Point mutations in a nanobody directed at a polymer-forming cytoskeletal protein

The target was a polymer-forming cytoskeletal protein from an Acidobacteriota bacterium, possibly a single domain of it. The site lay mostly on its strands, where small residues sat among acidic, basic and other polar side chains.

Target sequence: MDSNSRAEAPSRLPAGLVVTGEITSDHDLTIDGTFDGQITVPEQHVSISASAKVNAKIIARAVTIAGKVEGSVAAAERVTLASSATVRAHIQTPSIALIEGAQFTGTVDPSRNEAAVHVAKYRQKQA

Starting nanobody: QVQLQESGGGLVQPGGSLRLSCAASGTTVSGKSMGWYRQAPGKERELVASIYSLGSTNYAESVEGRFTISRDNVKNTLYLQMNSLKPEDTAMYYCRDSWGDSWGQGTQVTVSS

The predicted pose of the binder on its target:
């Protein structure tokens, strides 16, 4: 087994591809294209690129969003909305960072630990 | 051109039931994400229920167990069955086609004794 060739390369849905269905994976995911359905990767990181459009129920360890997302997002550790993100979703996560410029409509529910939700306050915190 | 037309709203007593319909033209309701949103006066529009391409669903916590989203592919119609209605369910209800970025014009639901 070659540890370099196998280790941790993310699975990728390339730009221009339109997929409907359900994704499960034991690898991190990068979505550049269009996806509709369900993503269930509770131990993995999902990256949604600026080019991506995702209408989905997403369950992950962590989610980074730079593109368009509608639906629901449950992340065990964190959700990050990059400056290019447009998100309309219910989000459940102990930690959330919204980078200046991100567009968000929806709700953020912490886990059962109410102290686990963190909203990045880039404008409110000194850079 | 996608057009979405909601119907089935009305005035109902607490504990009652309504079924909302959304007739689609210019698109199909099958094979993609469709949803119901609602907006009460002075509040932002909120997601109530979604149905995704393969039929999995998601509900707002406030309606789970009381509302059911479904679709009829032959009639090209999305439904929201609303049971055990409460005054806080009073809102304008909208059909949403996320793929086409389209909204219906809405149907009013009023729950009042």
């Amino acid at each position: 087994m070659d540890s370099n060739s196998r280790a941790e390369a993310p699975s990728r849905l390339p730009a221009g591809l339109v997929v409907t269905g359900e994704i499960t994976s034991d690898h991190d995911l990068t979505i550049d294209g269009t996806f509709d359905g369900q993503i269930t990767v509770p131990e993995q990181h999902v990256s949604i690129s600026a080019s991506a459009k995702v209408n989905a129920k997403i369950i992950a360890r962590a989610v980074t969003i730079a593109g368009k997302v509608e639906g629901s997002v449950a992340a065990a550790e964190r959700v990050t909305l990059a400056s290019s993100a447009t998100v309309r979703a219910h989000i459940q996560t102990p930690s959330i960072a919204l980078i200046e410029g991100a567009q968000f409509t929806g709700t953020v529910d912490p886990s059962r630990n109410e102290a686990a939700v963190h909203v990045a306050k880039y404008r409110q915190k000194q850079a | 051109q996608v057009q979405l037309q909601e119907s089935g709203g009305g005035l109902v007593q607490p504990g009652g039931s309504l079924r909302l319909s959304c007739a689609a033209s210019g698109t199909t309701v099958s094979g993609k994400s469709m949803g119901w949103y609602r907006q009460a006066p002075g509040k932002e529009r909120e997601l109530v229920a979604s149905i995704y391409s393969l039929g999995s669903t998601n509900y707002a916590e406030s309606v789970e167990g009381r509302f059911t989203i479904s679709r009829d592919n032959v009639k090209n119609t999305l439904y929201l069955q609303m049971n055990s209605l409460k005054p806080e369910d009073t809102a304008m209800y909208y059909c949403r086609d996320s793929w086409g970025d389209s909204w219906g014009q809405g149907t009013q639901v009023t729950v009042s004794s």

Residues were numbered sequentially along each chain, without an antibody numbering scheme. All structures and binding outcomes described here came from computational prediction, and none was measured. Each mutant was built on, and compared with, the best design so far, termed the incumbent.

In the starting model, the nanobody's CDR1 and CDR2 met at target D36, and its CDR3 reached target V18, K53 and E70. Framework residues Y37 and L47 rested on target R88 and H90, respectively.

The first mutant changed S to K at position 98 in CDR3, where the serine hydrogen-bonded to target E70. This was predicted to diminish binding, and the complex could not be placed with confidence. Although lysine could in principle pair with E70, its length or its charge near the nanobody's own R96 may have been unsuitable.

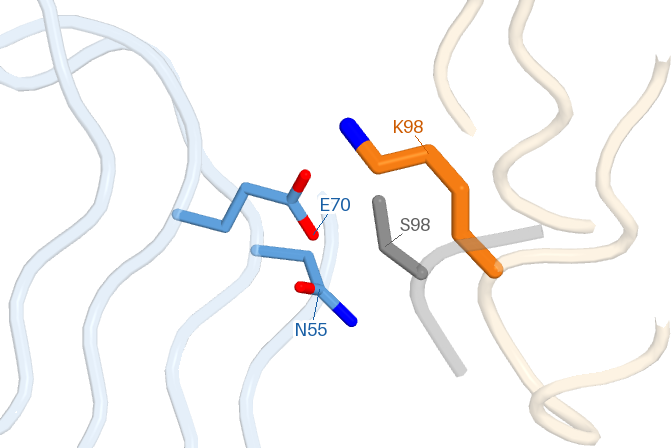
S to K at position 98 near target N55 and E70, with the old side chain in gray, the new one in orange and target residues in blue. The close-ups each come from a single predicted structure, whose polar contacts are dashed; only those that persist from model to model count as bonds in the text.

In CDR2, S was changed to R at position 53. The serine lay against target T20 and D36 and was hydrogen-bonded to both the backbone and side chain of D36. Arginine was predicted to be severely damaging, and no reliable binding mode emerged. A nearby acid was apparently little use to a residue too large for this closely fitted spot.

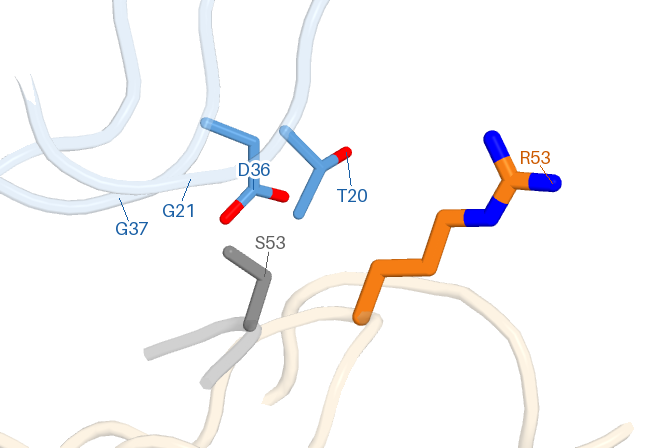
S to R at position 53, with target T20, G21, D36 and G37.

The same serine, with its bonds to target D36, was next mutated from S to Y at position 53. Predicted binding fell sharply, leaving the docking uncertain. Tyrosine retained a hydroxyl, but on a bulky ring that probably held it beyond the reach of the original partners.

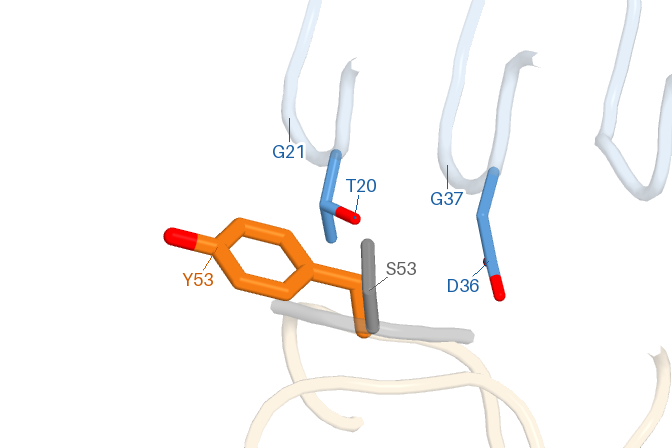
S to Y at position 53 beside target T20, G21, D36 and G37.

Changing S to H at position 98 again replaced the serine bonded to target E70. The mutation was predicted to diminish binding greatly, and the model found no dependable arrangement. Together with lysine, this suggested that the position needed a short polar side chain.

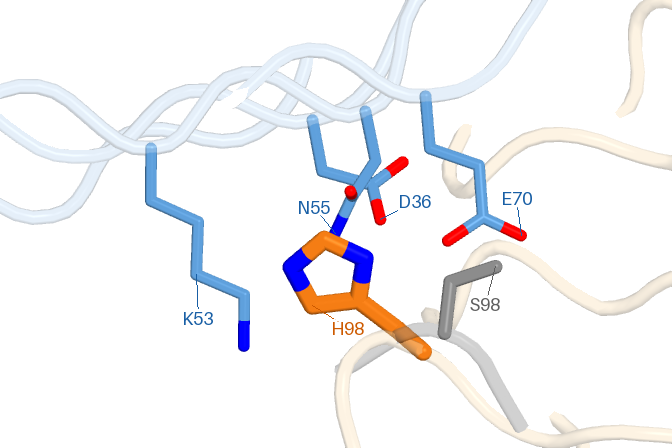
S to H at position 98, laid onto the earlier design's pose, with target D36, K53, N55 and E70.

Another CDR2 mutant carried S to N at position 56, where the serine only grazed target Q38. It was predicted to boost binding and became the incumbent. The asparagine hydrogen-bonded to Q38, plausibly because its longer amide spanned a gap that serine could not. Elsewhere, nanobody L54 gained contact with target E22, and nanobody W99 exchanged its contact with target T34 for one with T20.

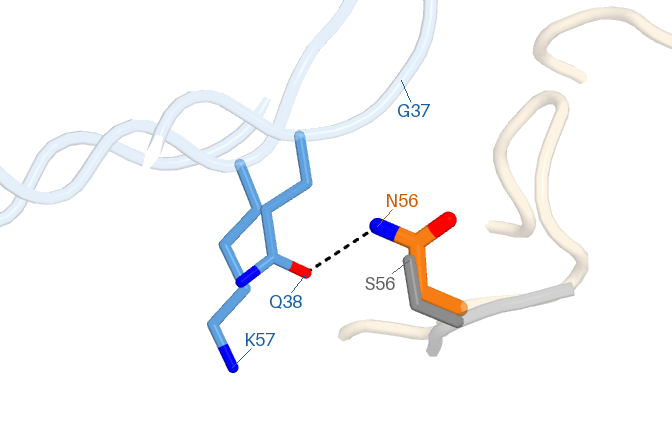
S to N at position 56, with target G37, Q38 and K57.

On this background, S to N at position 53 altered the residue nestled against target T20 and D36. The change was predicted to be strongly damaging. Asparagine hydrogen-bonded to T20 and kept the main-chain bond to D36, while nanobody W99 regained target T34, but serine's other bonds to D36 disappeared. Even a modest enlargement seemed to spoil that geometry.

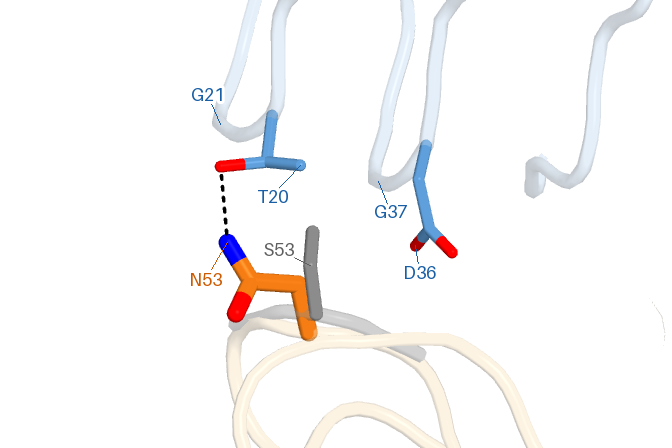
S to N at position 53 among target T20, G21, D36 and G37.

In CDR3, R to L at position 96 replaced an arginine that formed a salt bridge with target E70 while lying near the like-charged target R88. A large loss of binding was predicted, with no trustworthy model of the complex. The salt bridge was probably worth more than any relief from repulsion.

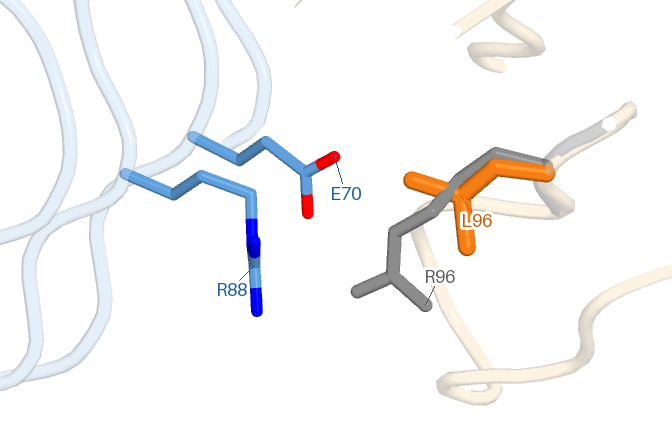
R to L at position 96, superimposed on the earlier design's pose, with target E70 and R88.

The asparagine bonded to target Q38 was then changed, N to D at position 56. This was predicted to diminish binding markedly, and the nanobody's placement became uncertain. Aspartate has nearly the same shape, so the likely cause was the loss of the amide's hydrogen-bond donor or the arrival of a negative charge near target E22.

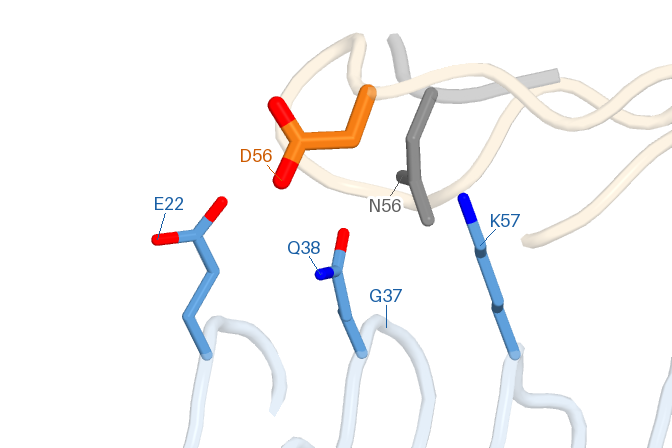
N to D at position 56, with target E22, G37, Q38 and K57.

S to P at position 53 replaced a serine that engaged target D36 through its main chain as well as its hydroxyl. Proline was predicted to be highly damaging and gave no convincing complex. It has neither a hydroxyl nor a backbone NH, and may also have distorted the loop.

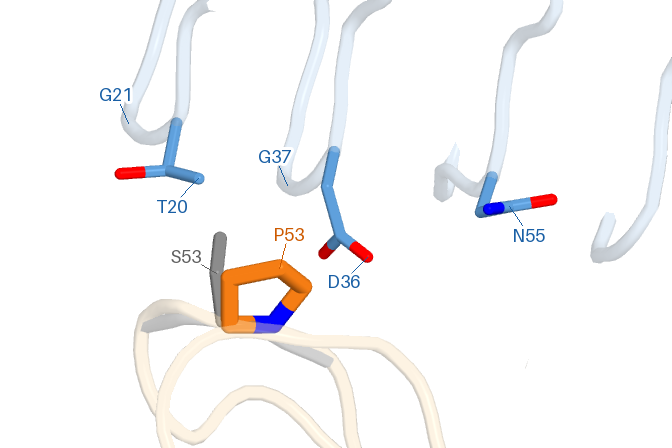
S to P at position 53, laid onto the earlier design's pose, with target T20, G21, D36, G37 and N55.

S to Y at position 53 was tested again, now alongside nanobody N56, with the serine still bonded to target D36. As before, binding was predicted to drop steeply and no reliable placement was found. The added bond to target Q38 apparently could not compensate for crowding here.

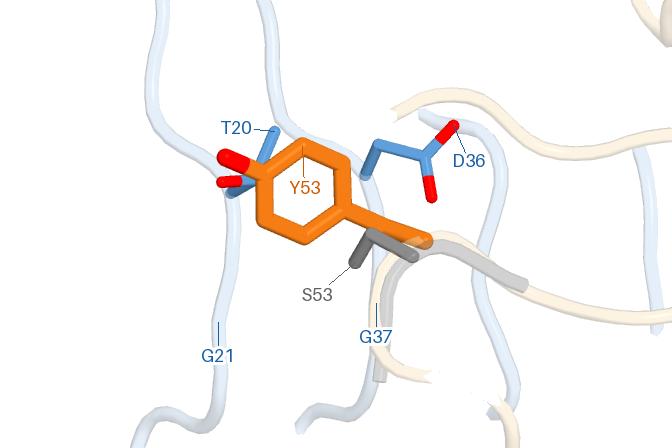
S to Y at position 53, overlaid on the earlier design's pose, with target T20, G21, D36 and G37.

A further CDR2 mutant changed N to A at position 58, where the asparagine by then made only glancing contact with target S72. The mutation was predicted to be advantageous and was carried forward. Alanine touched S72 just as lightly, while nanobody L47 gained contact with target G71. Trimming an amide with no bonding partner may have let the framework settle closer, although the contacts offered only a partial explanation.

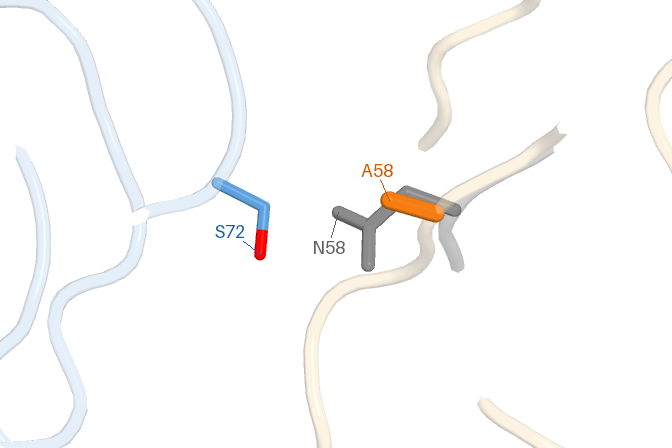
N to A at position 58 beside target S72.

W to L at position 99 replaced the CDR3 tryptophan that covered target V18, T20 and D36, hydrogen-bonded to D36, and made a main-chain bond to target K53. Leucine was predicted to diminish binding substantially. Only the main-chain bond survived, and nanobody S33 also lost contact with target N55 while nanobody S53 lost a bond to D36. The broad indole, with its NH donor, probably both covered this patch and steadied the neighbouring loops.

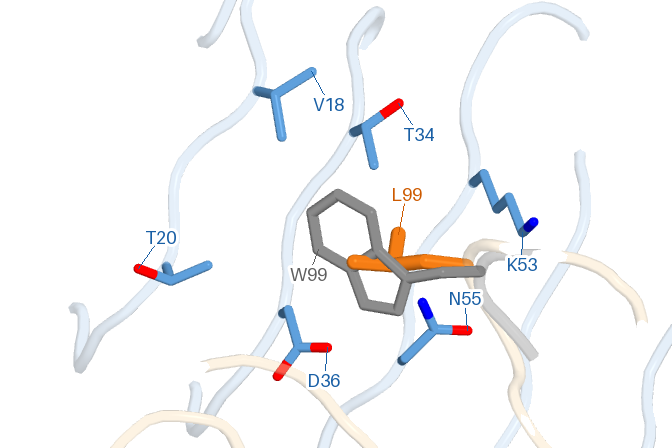
W to L at position 99, with target V18, T20, T34, D36, K53 and N55.

The arginine paired with target E70 was next mutated from R to N at position 96. The prediction was for much weaker binding. Asparagine made no lasting contact with the target, nanobody S53 and S98 lost bonds to target D36 and K53, respectively, and nanobody W99 left target T20 while gaining packing against K53. Polarity alone seemed no substitute for arginine's reach and charge.

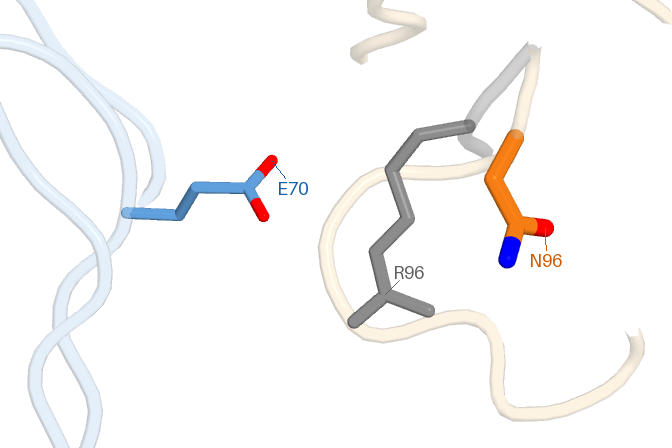
R to N at position 96 near target E70.

In CDR2, Y to W at position 52 replaced a ring that lay across target G37, N55, A56 and G71 and hydrogen-bonded to the backbone of target S72. This was predicted to be very damaging, and the binding mode was left unresolved. The larger indole presumably did not fit a space suited to a single ring.

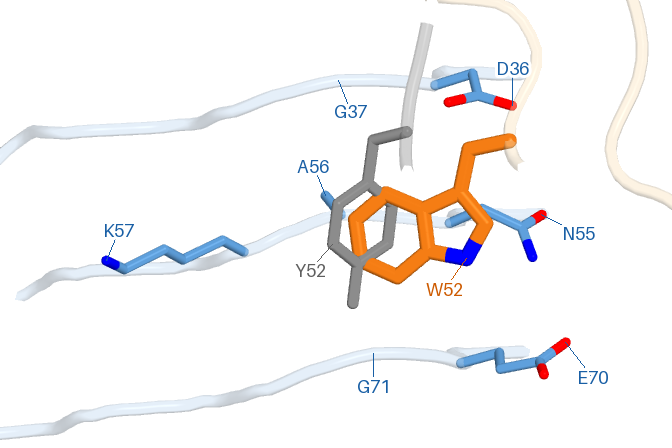
Y to W at position 52, with target D36, G37, N55, A56, K57, E70 and G71.

The CDR1 mutation S to F at position 33 replaced a serine that touched target N55 and bonded to target D36 through both main chain and side chain. Phenylalanine was predicted to boost binding, and this mutant became the incumbent. It kept the main-chain bond and lay against N55 and target E70. Nanobody S98 gained a bond to N55, while nanobody W99 lost its bond to target K53. Filling space between N55 and E70 probably outweighed the loss of the hydroxyl.

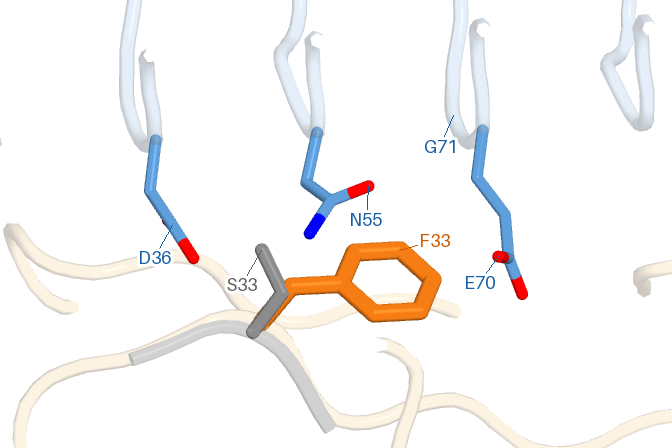
S to F at position 33, with target D36, N55, E70 and G71.

R to D at position 96 reversed the charge of the residue that now lay against target E70 as well as forming the salt bridge. It was predicted to diminish binding drastically, and no credible complex was obtained. Any attraction to target R88 was probably outweighed by setting an acid opposite E70, consistent with the leucine and asparagine mutants.

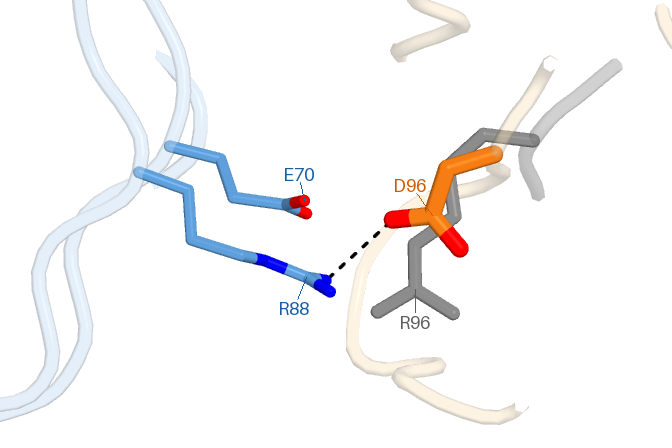
R to D at position 96, with target E70 and R88.

Y to F at position 52 removed the hydroxyl bonded to the backbone of target S72 from the ring resting on target G37, N55, A56, K57 and G71. The mutation was predicted to be advantageous and was retained. The ring kept all of that packing, while the S72 bond was lost and nanobody R96 kept its salt bridge but no longer packed against target E70. The contacts did not explain the gain, though burying the hydroxyl may have cost more than its bond returned.

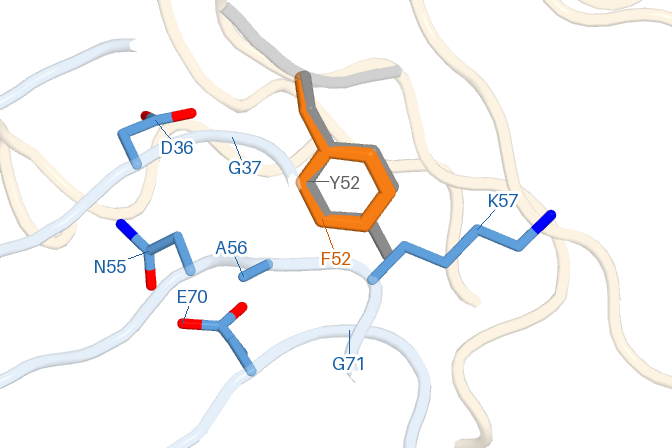
Y to F at position 52 over target D36, G37, N55, A56, K57, E70 and G71.

This mutant was the best design overall, combining F33, F52, N56 and A58. It was predicted to bind far better than the starting nanobody, and its interface was modelled with confidence.

Final nanobody: QVQLQESGGGLVQPGGSLRLSCAASGTTVSGKFMGWYRQAPGKERELVASIFSLGNTAYAESVEGRFTISRDNVKNTLYLQMNSLKPEDTAMYYCRDSWGDSWGQGTQVTVSS

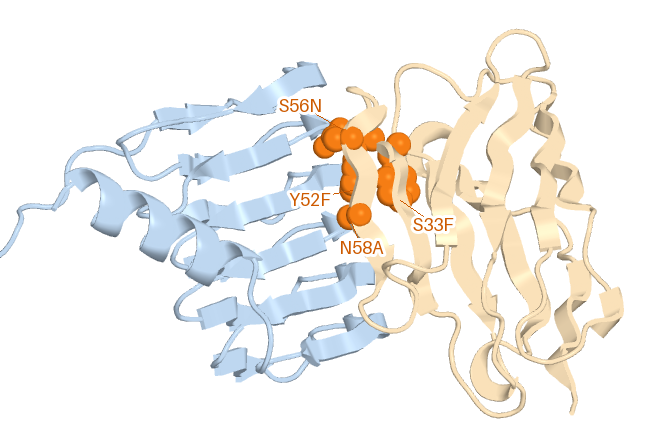
The whole final complex, with the target in pale blue, the nanobody in pale orange and the side chains that differ from the start as orange spheres.

The predictions favoured a binder anchored at two target acids. D36 was best served by a small serine at nanobody position 53 and a tryptophan at 99 that also covered target V18 and T20, while E70 called for arginine at 96 and serine at 98. Between these anchors, phenylalanines at 33 and 52 suited the surface around target N55. A neutral amide at 56 reached target Q38, and alanine was preferred to asparagine at 58. Framework Y37 and L47 also contacted the target but were not varied. The models disfavoured larger residues or proline at 53, bulk at 98, loss of the positive charge at 96, an acid at 56, a double ring at 52 and a smaller aliphatic residue at 99.